A binding site made mostly of loop poses an awkward chemical problem. This one, on the Bacillota BREX-3 system P-loop-containing protein BrxF, mixed glycines, which offer only backbone, with tyrosine rings and acidic side chains that are costly to strip of water. The binder was a 115-residue nanobody, numbered sequentially along its chain and not by an antibody scheme. No experiment stands behind the structures or binding outcomes described here; all were computed.

Target sequence: MGKTIEYGNLIRHKNAISQLIIYWTRTENLPLRPVSISKILSEELQRISPRSRTMRLATCFQTVLAQYPDSVVIKDIDVMFNPAYQVDVLKILTEARKSKPYSVIWPGRYENGTLYYSEQGYQDYKAYEVKNYDITCVI

Starting nanobody: EVQLVESGGGLVQTGDSLRLSCAASGSGFSLYIPAWFRQAPGKQRELVARVETDGSTDYADFAKVRFTISRDTAKQTVYLQMSSLRPEDTAVYYCAVKRRAIAYWGQGTQVTVSS

A model of the two together, with the target as the first chain:
């Protein structure tokens, strides 16, 4: 079950959190040292035919993650929200957390228990209720 | 970081045409996906039209025949040409531009169509 936590409480309890940690606000003011995966994930996907990318996106993502140390904080996951993929991005992220301890900076916004990518009316719009995923969202 | 200013709204009669304009300030306009939305009193904001980076357009069903979205990248402006206006088109019309995960909005311009 997903939950939210303020950053100050995260620092005191971080070693006890087994869920995927997702950062949303004030990330430029936090000591996170994130790594951009946009280029390397795009390169991995380009090696795959367009028809296969939806089915193999989760595996490509996990292959990219494997190149980084445990506890890496990643950013720039926007390529995963390509509307042609029609995938649950949060599920891909949480499945990867089962074998790799990492954290993610959310590229969109958070409001009233929901993480958003893009806006309603755009092709890539997604809304994820935090309570429905195995995540801890830092707000 | 981008600011949007709509203009061209007003009071018109059924059957009239209006052209809405949205001027963008700031850099990088060519990387944004512009759209027009509208919100009638007591209703949720809804898409009217959108133009993608590849130039393709998408319209809400009510707008497909009567409205045309276009943009002028050199002027950093997006337009909504509205024809055959009806009282149910009465709303505040908002310009929006989106880049990646985040959208930016104008203040809105009122369109009122009298019978």
């Amino acid at each position: 079950m997903g939950k939210t936590i303020e950053y100050g409480n995260l620092i005191r309890h971080k070693n006890a959190i087994s869920q995927l940690i997702i950062y949303w606000t004030r990330t430029e003011n936090l000591p996170l040292r994130p790594v951009s995966i946009s280029k390397i994930l795009s390169e991995e996907l380009q090696r795959i035919s367009p028809r296969s990318r939806t089915m193999r996106l989760a595996t490509c993502f996990q292959t990219v993650l494997a190149q980084y140390p445990d506890s890496v904080v990643i950013k720039d996951i926007d390529v995963m929200f390509n509307p042609a993929y029609q995938v649950d991005v949060l599920k891909i992220l949480t499945e990867a957390r089962k074998s790799k301890p990492y954290s993610v900076i959310w590229p969109g916004r958070y409001e009233n228990g929901t993480l958003y990518y893009s806006e309603q009316g755009y092709q890539d719009y997604k809304a994820y209720e935090v309570k429905n995923y195995d995540i801890t969202c830092v707000i | 970081e981008v600011q949007l200013v709509e203009s061209g709204g007003g009071l018109v009669q059924t059957g009239d045409s209006l052209r809405l304009s949205c001027a963008a300030s700031g850099s990088g306009f060519s990387l944004y996906i512009p759209a027009w939305f509208r919100q009638a009193p007591g209703k949720q904001r809804e898409l009217v039209a959108r133009v993608e980076t590849d130039g393709s357009t998408d319209y809400a069903d009510f707008a497909k025949v009567r409205f045309t979205i276009s943009r002028d990248t050199a002027k950093q402006t997006v337009y909504l040409q509205m024809s055959s206006l009806r009282p149910e088109d009465t709303a505040v019309y908002y310009c929006a531009v989106k880049r990646r995960a985040i959208a930016y909005w104008g203040q809105g311009t009122q369109v009122t169509v009298s019978s």

The starting nanobody served as the baseline. Each variant was built on the current baseline and replaced it only if predicted to bind better. All substitutions were in the nanobody.

## Variant 1: position 100

Arginine 100, in CDR3, rested against the target's helical Asp78. The substitution evaluated was arginine 100 to lysine, and the result was a looser predicted binder than the baseline. Lys100 still touched Asp78, and neither residue formed a salt bridge with it. Keeping the positive charge was apparently not enough, perhaps because side-chain shape mattered more.

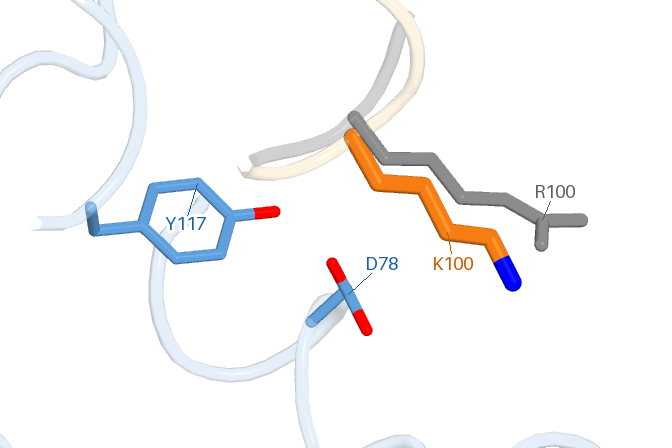
Arginine 100 to lysine beside target Asp78 and Tyr117, with the old side chain gray, the new one orange and target residues blue. These views use one predicted model apiece and draw its polar contacts as dashes; the description keeps to bonds found in a majority of the models.

## Variant 2: position 35

Alanine 35 to glycine removed a CDR1 methyl group that lay against the target's Tyr122. This form was predicted to perform worse than the baseline. Gly35 only grazed the tyrosine, and the nanobody's Phe37 lost contact with target Gly121. The methyl probably filled a small space that helped seat the target loop.

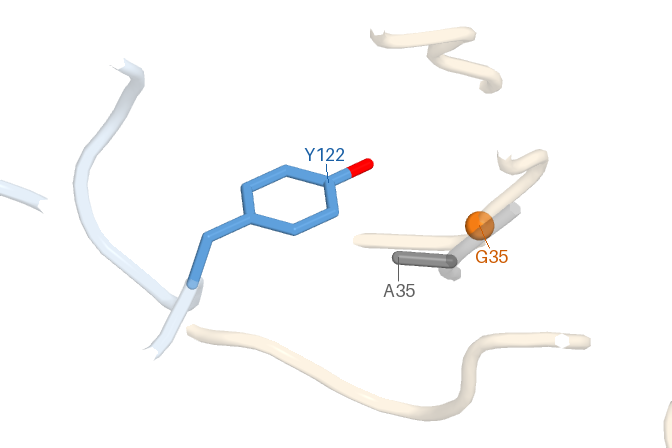
Alanine 35 to glycine, with target Tyr122.

## Variant 3: position 50

Arginine 50 to threonine shortened a CDR2 residue that hydrogen-bonded to the backbone of target Gly121 and leaned on Tyr122. Predicted binding trailed the baseline by a wide margin. No reliable pose emerged. Threonine was presumably too short to reach the backbone or cover the ring.

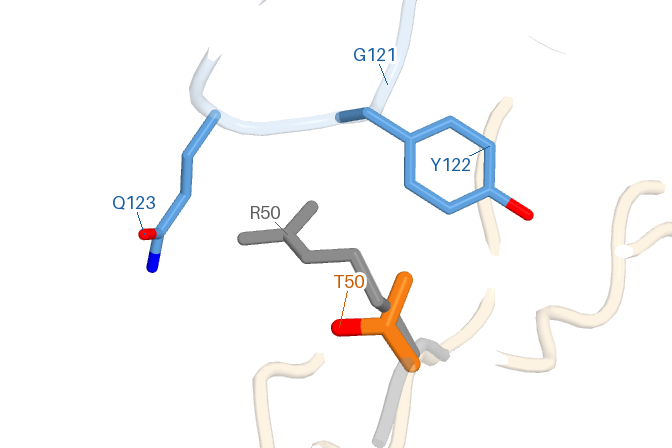
Arginine 50 to threonine, overlaid on the baseline pose near target Gly121, Tyr122 and Gln123.

## Variant 4: position 50

Arginine 50 to tyrosine put a larger hydroxyl-bearing residue in place of the same contacts with target Gly121 and Tyr122. Relative to the baseline, it was expected to bind far worse. The complex was again too uncertain to interpret. Together with threonine, this suggested that the position needed arginine's flexible reach and guanidinium group.

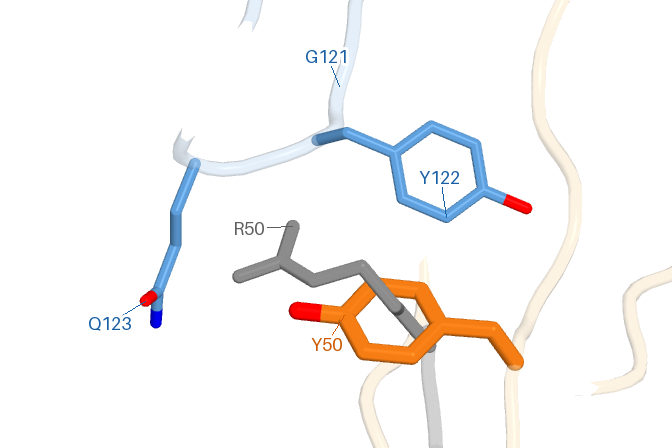
Arginine 50 to tyrosine, with target Gly121, Tyr122 and Gln123.

## Variant 5: position 35

Alanine 35 to leucine enlarged the small side chain touching target Tyr122. Computed binding was greatly diminished. The nanobody found no dependable placement, probably because leucine occupied space that the tyrosine needed.

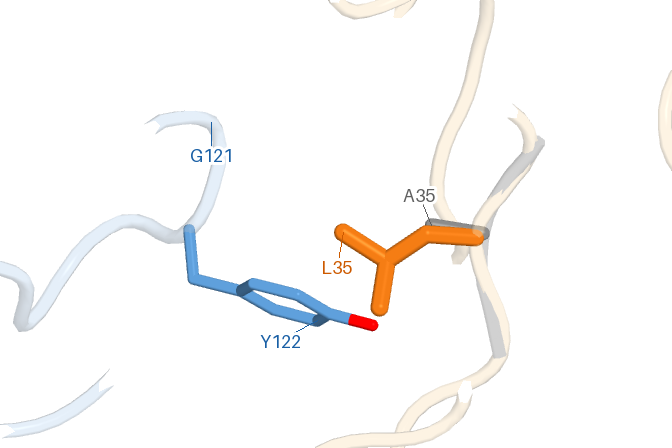
Alanine 35 to leucine, overlaid on the baseline pose near target Gly121 and Tyr122.

## Variant 6: positions 33 and 35

Isoleucine 33 to tryptophan was combined with alanine 35 to methionine. Both original CDR1 residues touched target Tyr122, and Ile33 also hydrogen-bonded to it through its backbone. The result was a much looser predicted binder than the baseline, with no well-defined pose. Crowding around the tyrosine was plausible, though neither substitution could be blamed individually.

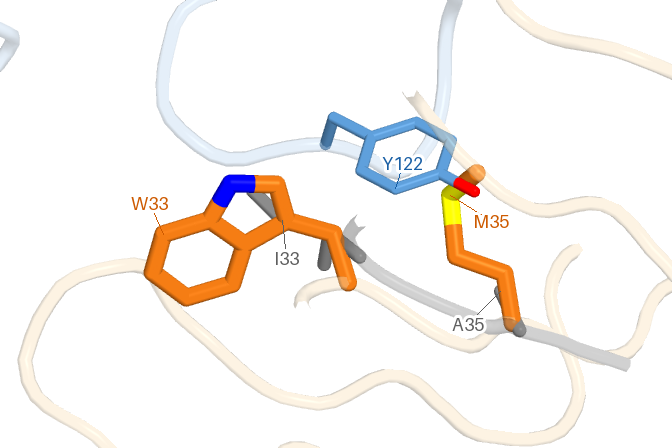
Isoleucine 33 to tryptophan and alanine 35 to methionine, overlaid on the baseline pose near target Tyr122.

## Variant 7: position 35

Alanine 35 to tryptophan replaced the methyl against target Tyr122 with an indole. This form was predicted to perform far worse than the baseline, and its docking was unresolved. With glycine and leucine also unfavorable, the space seemed to fit a methyl group and little more.

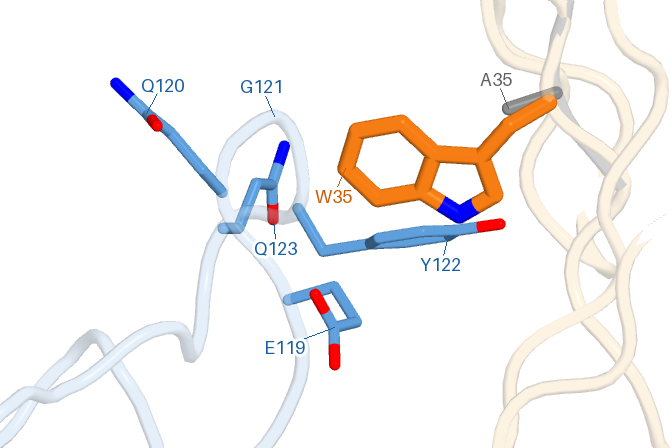
Alanine 35 to tryptophan, overlaid on the baseline pose beside target residues Glu119 to Gln123.

## Variant 8: positions 33 and 96

Isoleucine 33 to valine trimmed a residue packed against target Tyr122, while alanine 96 to isoleucine enlarged a CDR3 residue that only brushed it. Predicted binding fell far behind the baseline. No trustworthy pose was available to show why. Moving bulk from one position to the other may have distorted the tyrosine's niche, but either substitution could have been responsible.

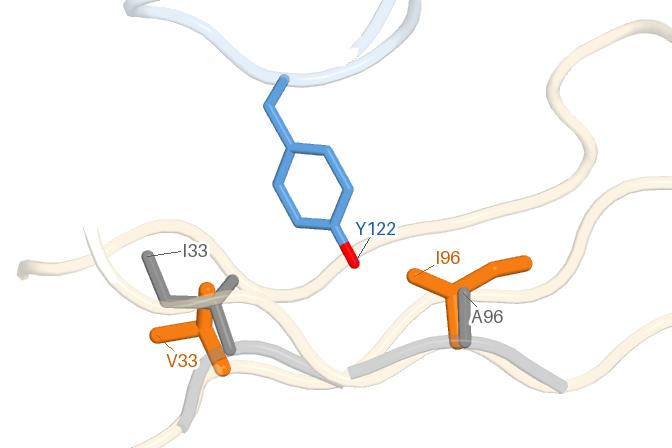
Isoleucine 33 to valine and alanine 96 to isoleucine, overlaid on the baseline pose near target Tyr122.

## Variant 9: positions 100 and 102

Arginine 100 to leucine and isoleucine 102 to leucine altered CDR3 residues lying against target Asp78 and Gly108, respectively. Relative to the baseline, the pair was expected to bind better, and both were carried forward as the new baseline. The leucines kept the same partners, and the nanobody's framework Arg45 gained a salt bridge to target Glu119. Leucine may have supplied the packing at position 100 without the cost of desolvating a charge, but the two contributions could not be separated.

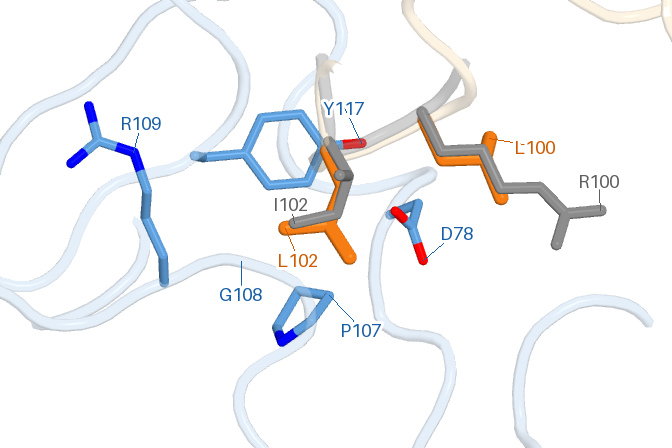
Arginine 100 to leucine and isoleucine 102 to leucine, with target Asp78, Pro107, Gly108, Arg109 and Tyr117.

## Variant 10: positions 52 and 100

Glutamate 52 to aspartate shortened a CDR2 residue at the fringe of target Gln123, and leucine 100 to arginine restored the original residue against Asp78. Computed binding was diminished. Asp52 made no lasting target contact, while Arg100 again packed on Asp78. This was consistent with a preference for leucine at 100, though the aspartate could also have contributed.

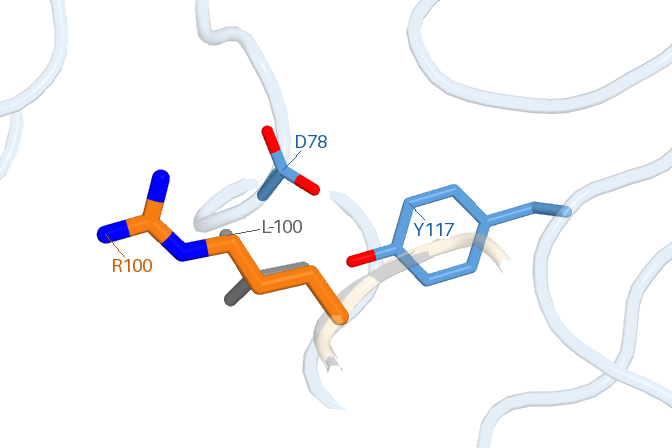
Leucine 100 to arginine, with target Asp78 and Tyr117.

## Variant 11: position 102

Leucine 102 to phenylalanine placed a ring where leucine had met target Gly108. The result was a much looser predicted binder than the baseline. Phe102 touched both Pro107 and Gly108, and the nanobody's Arg50 reached target Gln123. However, Ile33 lost its packing and backbone hydrogen bond with target Tyr122, and the salt bridge from Arg45 to target Glu119 disappeared. The ring probably shifted the whole nanobody, gaining local contact at the expense of more valuable interactions.

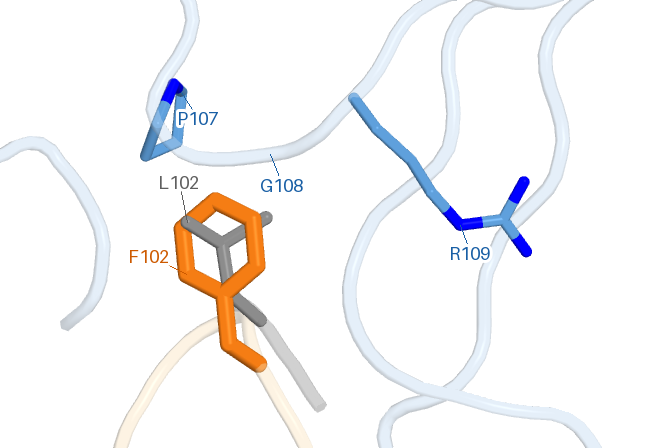
Leucine 102 to phenylalanine, with target Pro107, Gly108 and Arg109.

## Variant 12: positions 100 and 101

Leucine 100 to valine accompanied alanine 101 to glycine. Leu100 had touched target Asp78, while Ala101 lay against Pro107 and Tyr117 and shared a backbone hydrogen bond with Ser118. This form was predicted to perform far worse than the baseline and had no settled pose. Shrinking adjacent residues may have removed packing and loosened CDR3.

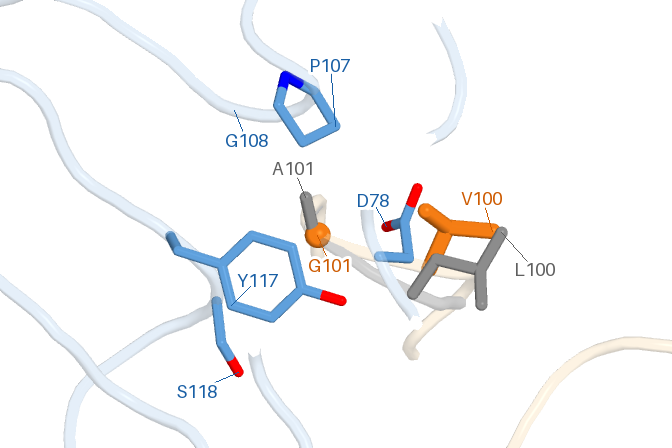
Leucine 100 to valine and alanine 101 to glycine, with target Asp78, Pro107, Gly108, Tyr117 and Ser118.

## Variant 13: positions 96 and 100

Alanine 96 to methionine and leucine 100 to tyrosine enlarged residues that had skimmed target Tyr122 and packed on Asp78, respectively. Predicted binding trailed the baseline. Met96 now pressed on Tyr122, Tyr100 stayed against Asp78, and the nanobody's Lys98 gained a hydrogen bond to target Ser118. Meanwhile, Ile33 lost its backbone hydrogen bond to Tyr122, and Phe37 lost contact with Gly121 and Tyr122. Methionine may have nudged the target loop away from these partners, although it was not tested alone.

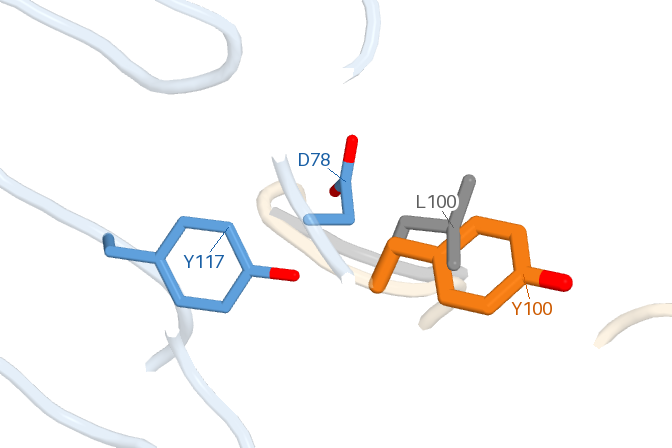
Leucine 100 to tyrosine, with target Asp78 and Tyr117.

## Variant 14: position 58

Aspartate 58 to tyrosine changed a CDR2 residue with no persistent target contact. Relative to the baseline, it was expected to bind better, and it became the new baseline. Tyr58 made no steady contact either, but the nanobody's Leu47 regained the packing on target Gly121 seen in the starting design. The effect seemed indirect, perhaps from removing a negative charge from the binder of an acidic site; the contacts did not establish the cause.

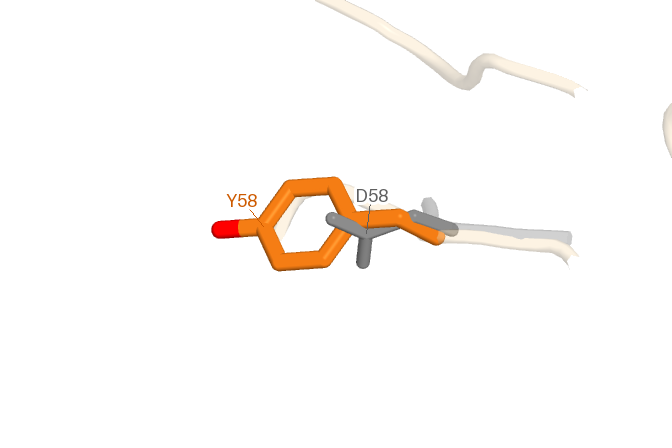
Aspartate 58 to tyrosine, with no target residue close enough to be drawn.

## Variant 15: positions 35 and 102

Alanine 35 to tryptophan was paired with leucine 102 to isoleucine, changing residues against target Tyr122 and Gly108. Computed binding was greatly diminished, and no credible pose remained. Trp35 alone had been similarly disruptive in the starting design, so this revealed little about Ile102.

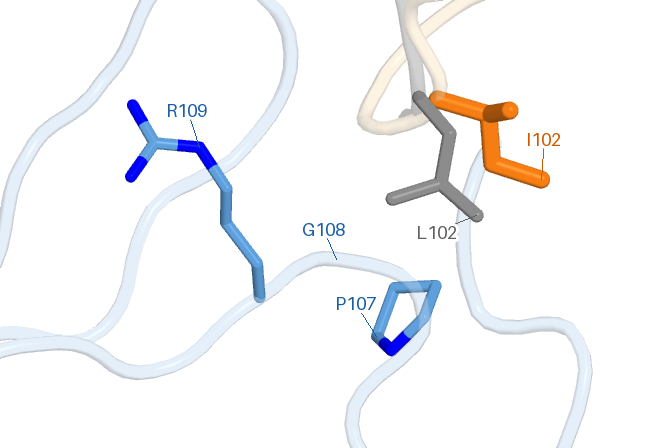
Leucine 102 to isoleucine, overlaid on the baseline pose near target Pro107, Gly108 and Arg109.

## Variant 16: position 101

Alanine 101 to glycine removed the methyl from the residue that packed on target Pro107 and Tyr117 and paired with the Ser118 backbone. The result was predicted to bind about as tightly as the baseline and was not carried forward. Gly101 lost the packing but kept the Ser118 bond and added a backbone hydrogen bond to Tyr117, which may have compensated. In hindsight, variant 12 had probably suffered from Val100 or from the combination.

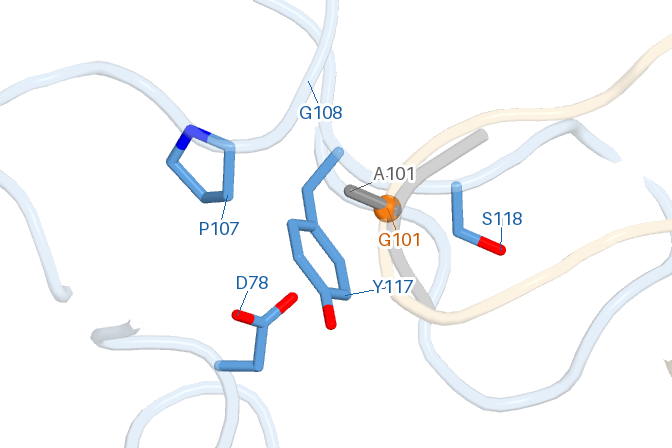
Alanine 101 to glycine, with target Asp78, Pro107, Gly108, Tyr117 and Ser118.

## Variant 17: positions 98 and 102

Lysine 98 to glycine came with leucine 102 to valine. In CDR3, Lys98 had packed on target Ser118 and Tyr122 and formed a salt bridge with Asp124, while Leu102 covered Gly108. This form was predicted to perform far worse than the baseline, with no convincing pose. Losing lysine's charge and packing was a likely cause, but the valine's share was unknown.

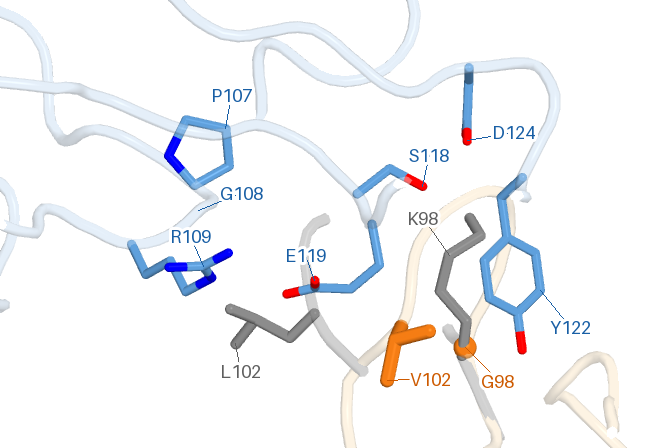
Lysine 98 to glycine and leucine 102 to valine, overlaid on the baseline pose near target Gly108, Ser118, Tyr122 and Asp124.

## What the predictions favored

The best design was variant 14, carrying aspartate 58 to tyrosine, arginine 100 to leucine and isoleucine 102 to leucine. It was predicted to bind far better than the starting nanobody, with moderate confidence in its interface. The Arg45 salt bridge seen earlier was not among its contacts.

Final nanobody: EVQLVESGGGLVQTGDSLRLSCAASGSGFSLYIPAWFRQAPGKQRELVARVETDGSTYYADFAKVRFTISRDTAKQTVYLQMSSLRPEDTAVYYCAVKRLALAYWGQGTQVTVSS

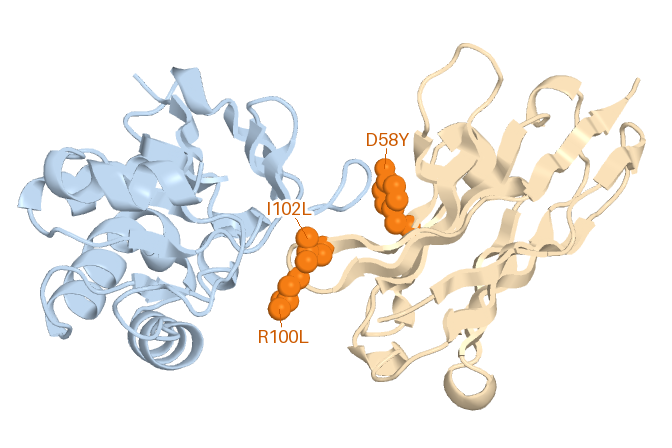
The final complex, with the target pale blue, the nanobody pale orange and side chains differing from the start as orange spheres.

Above all, the predictions favored a close fit around target Gly121 and Tyr122. The nanobody supplied it with hydrophobic Ile33, Phe37 and Leu47, a methyl-sized side chain at 35, and arginine at 50 to reach the Gly121 backbone. Lys98 added packing and a positive charge opposite target Asp124, while framework Trp105 lay against Glu119.

In CDR3, the preferred pattern was leucines at 100 and 102, against target Asp78 and Gly108, flanking an alanine or glycine whose backbone paired with Ser118. Away from direct contact, tyrosine was favored over aspartate at 58. The changes to avoid were resizing position 35, replacing Arg50 with threonine or tyrosine, and putting phenylalanine at 102. On weaker evidence from paired substitutions, so were enlarging Ala96 and removing Lys98. Extra local contacts did not improve predicted binding when they came with a poorer hold on Tyr122.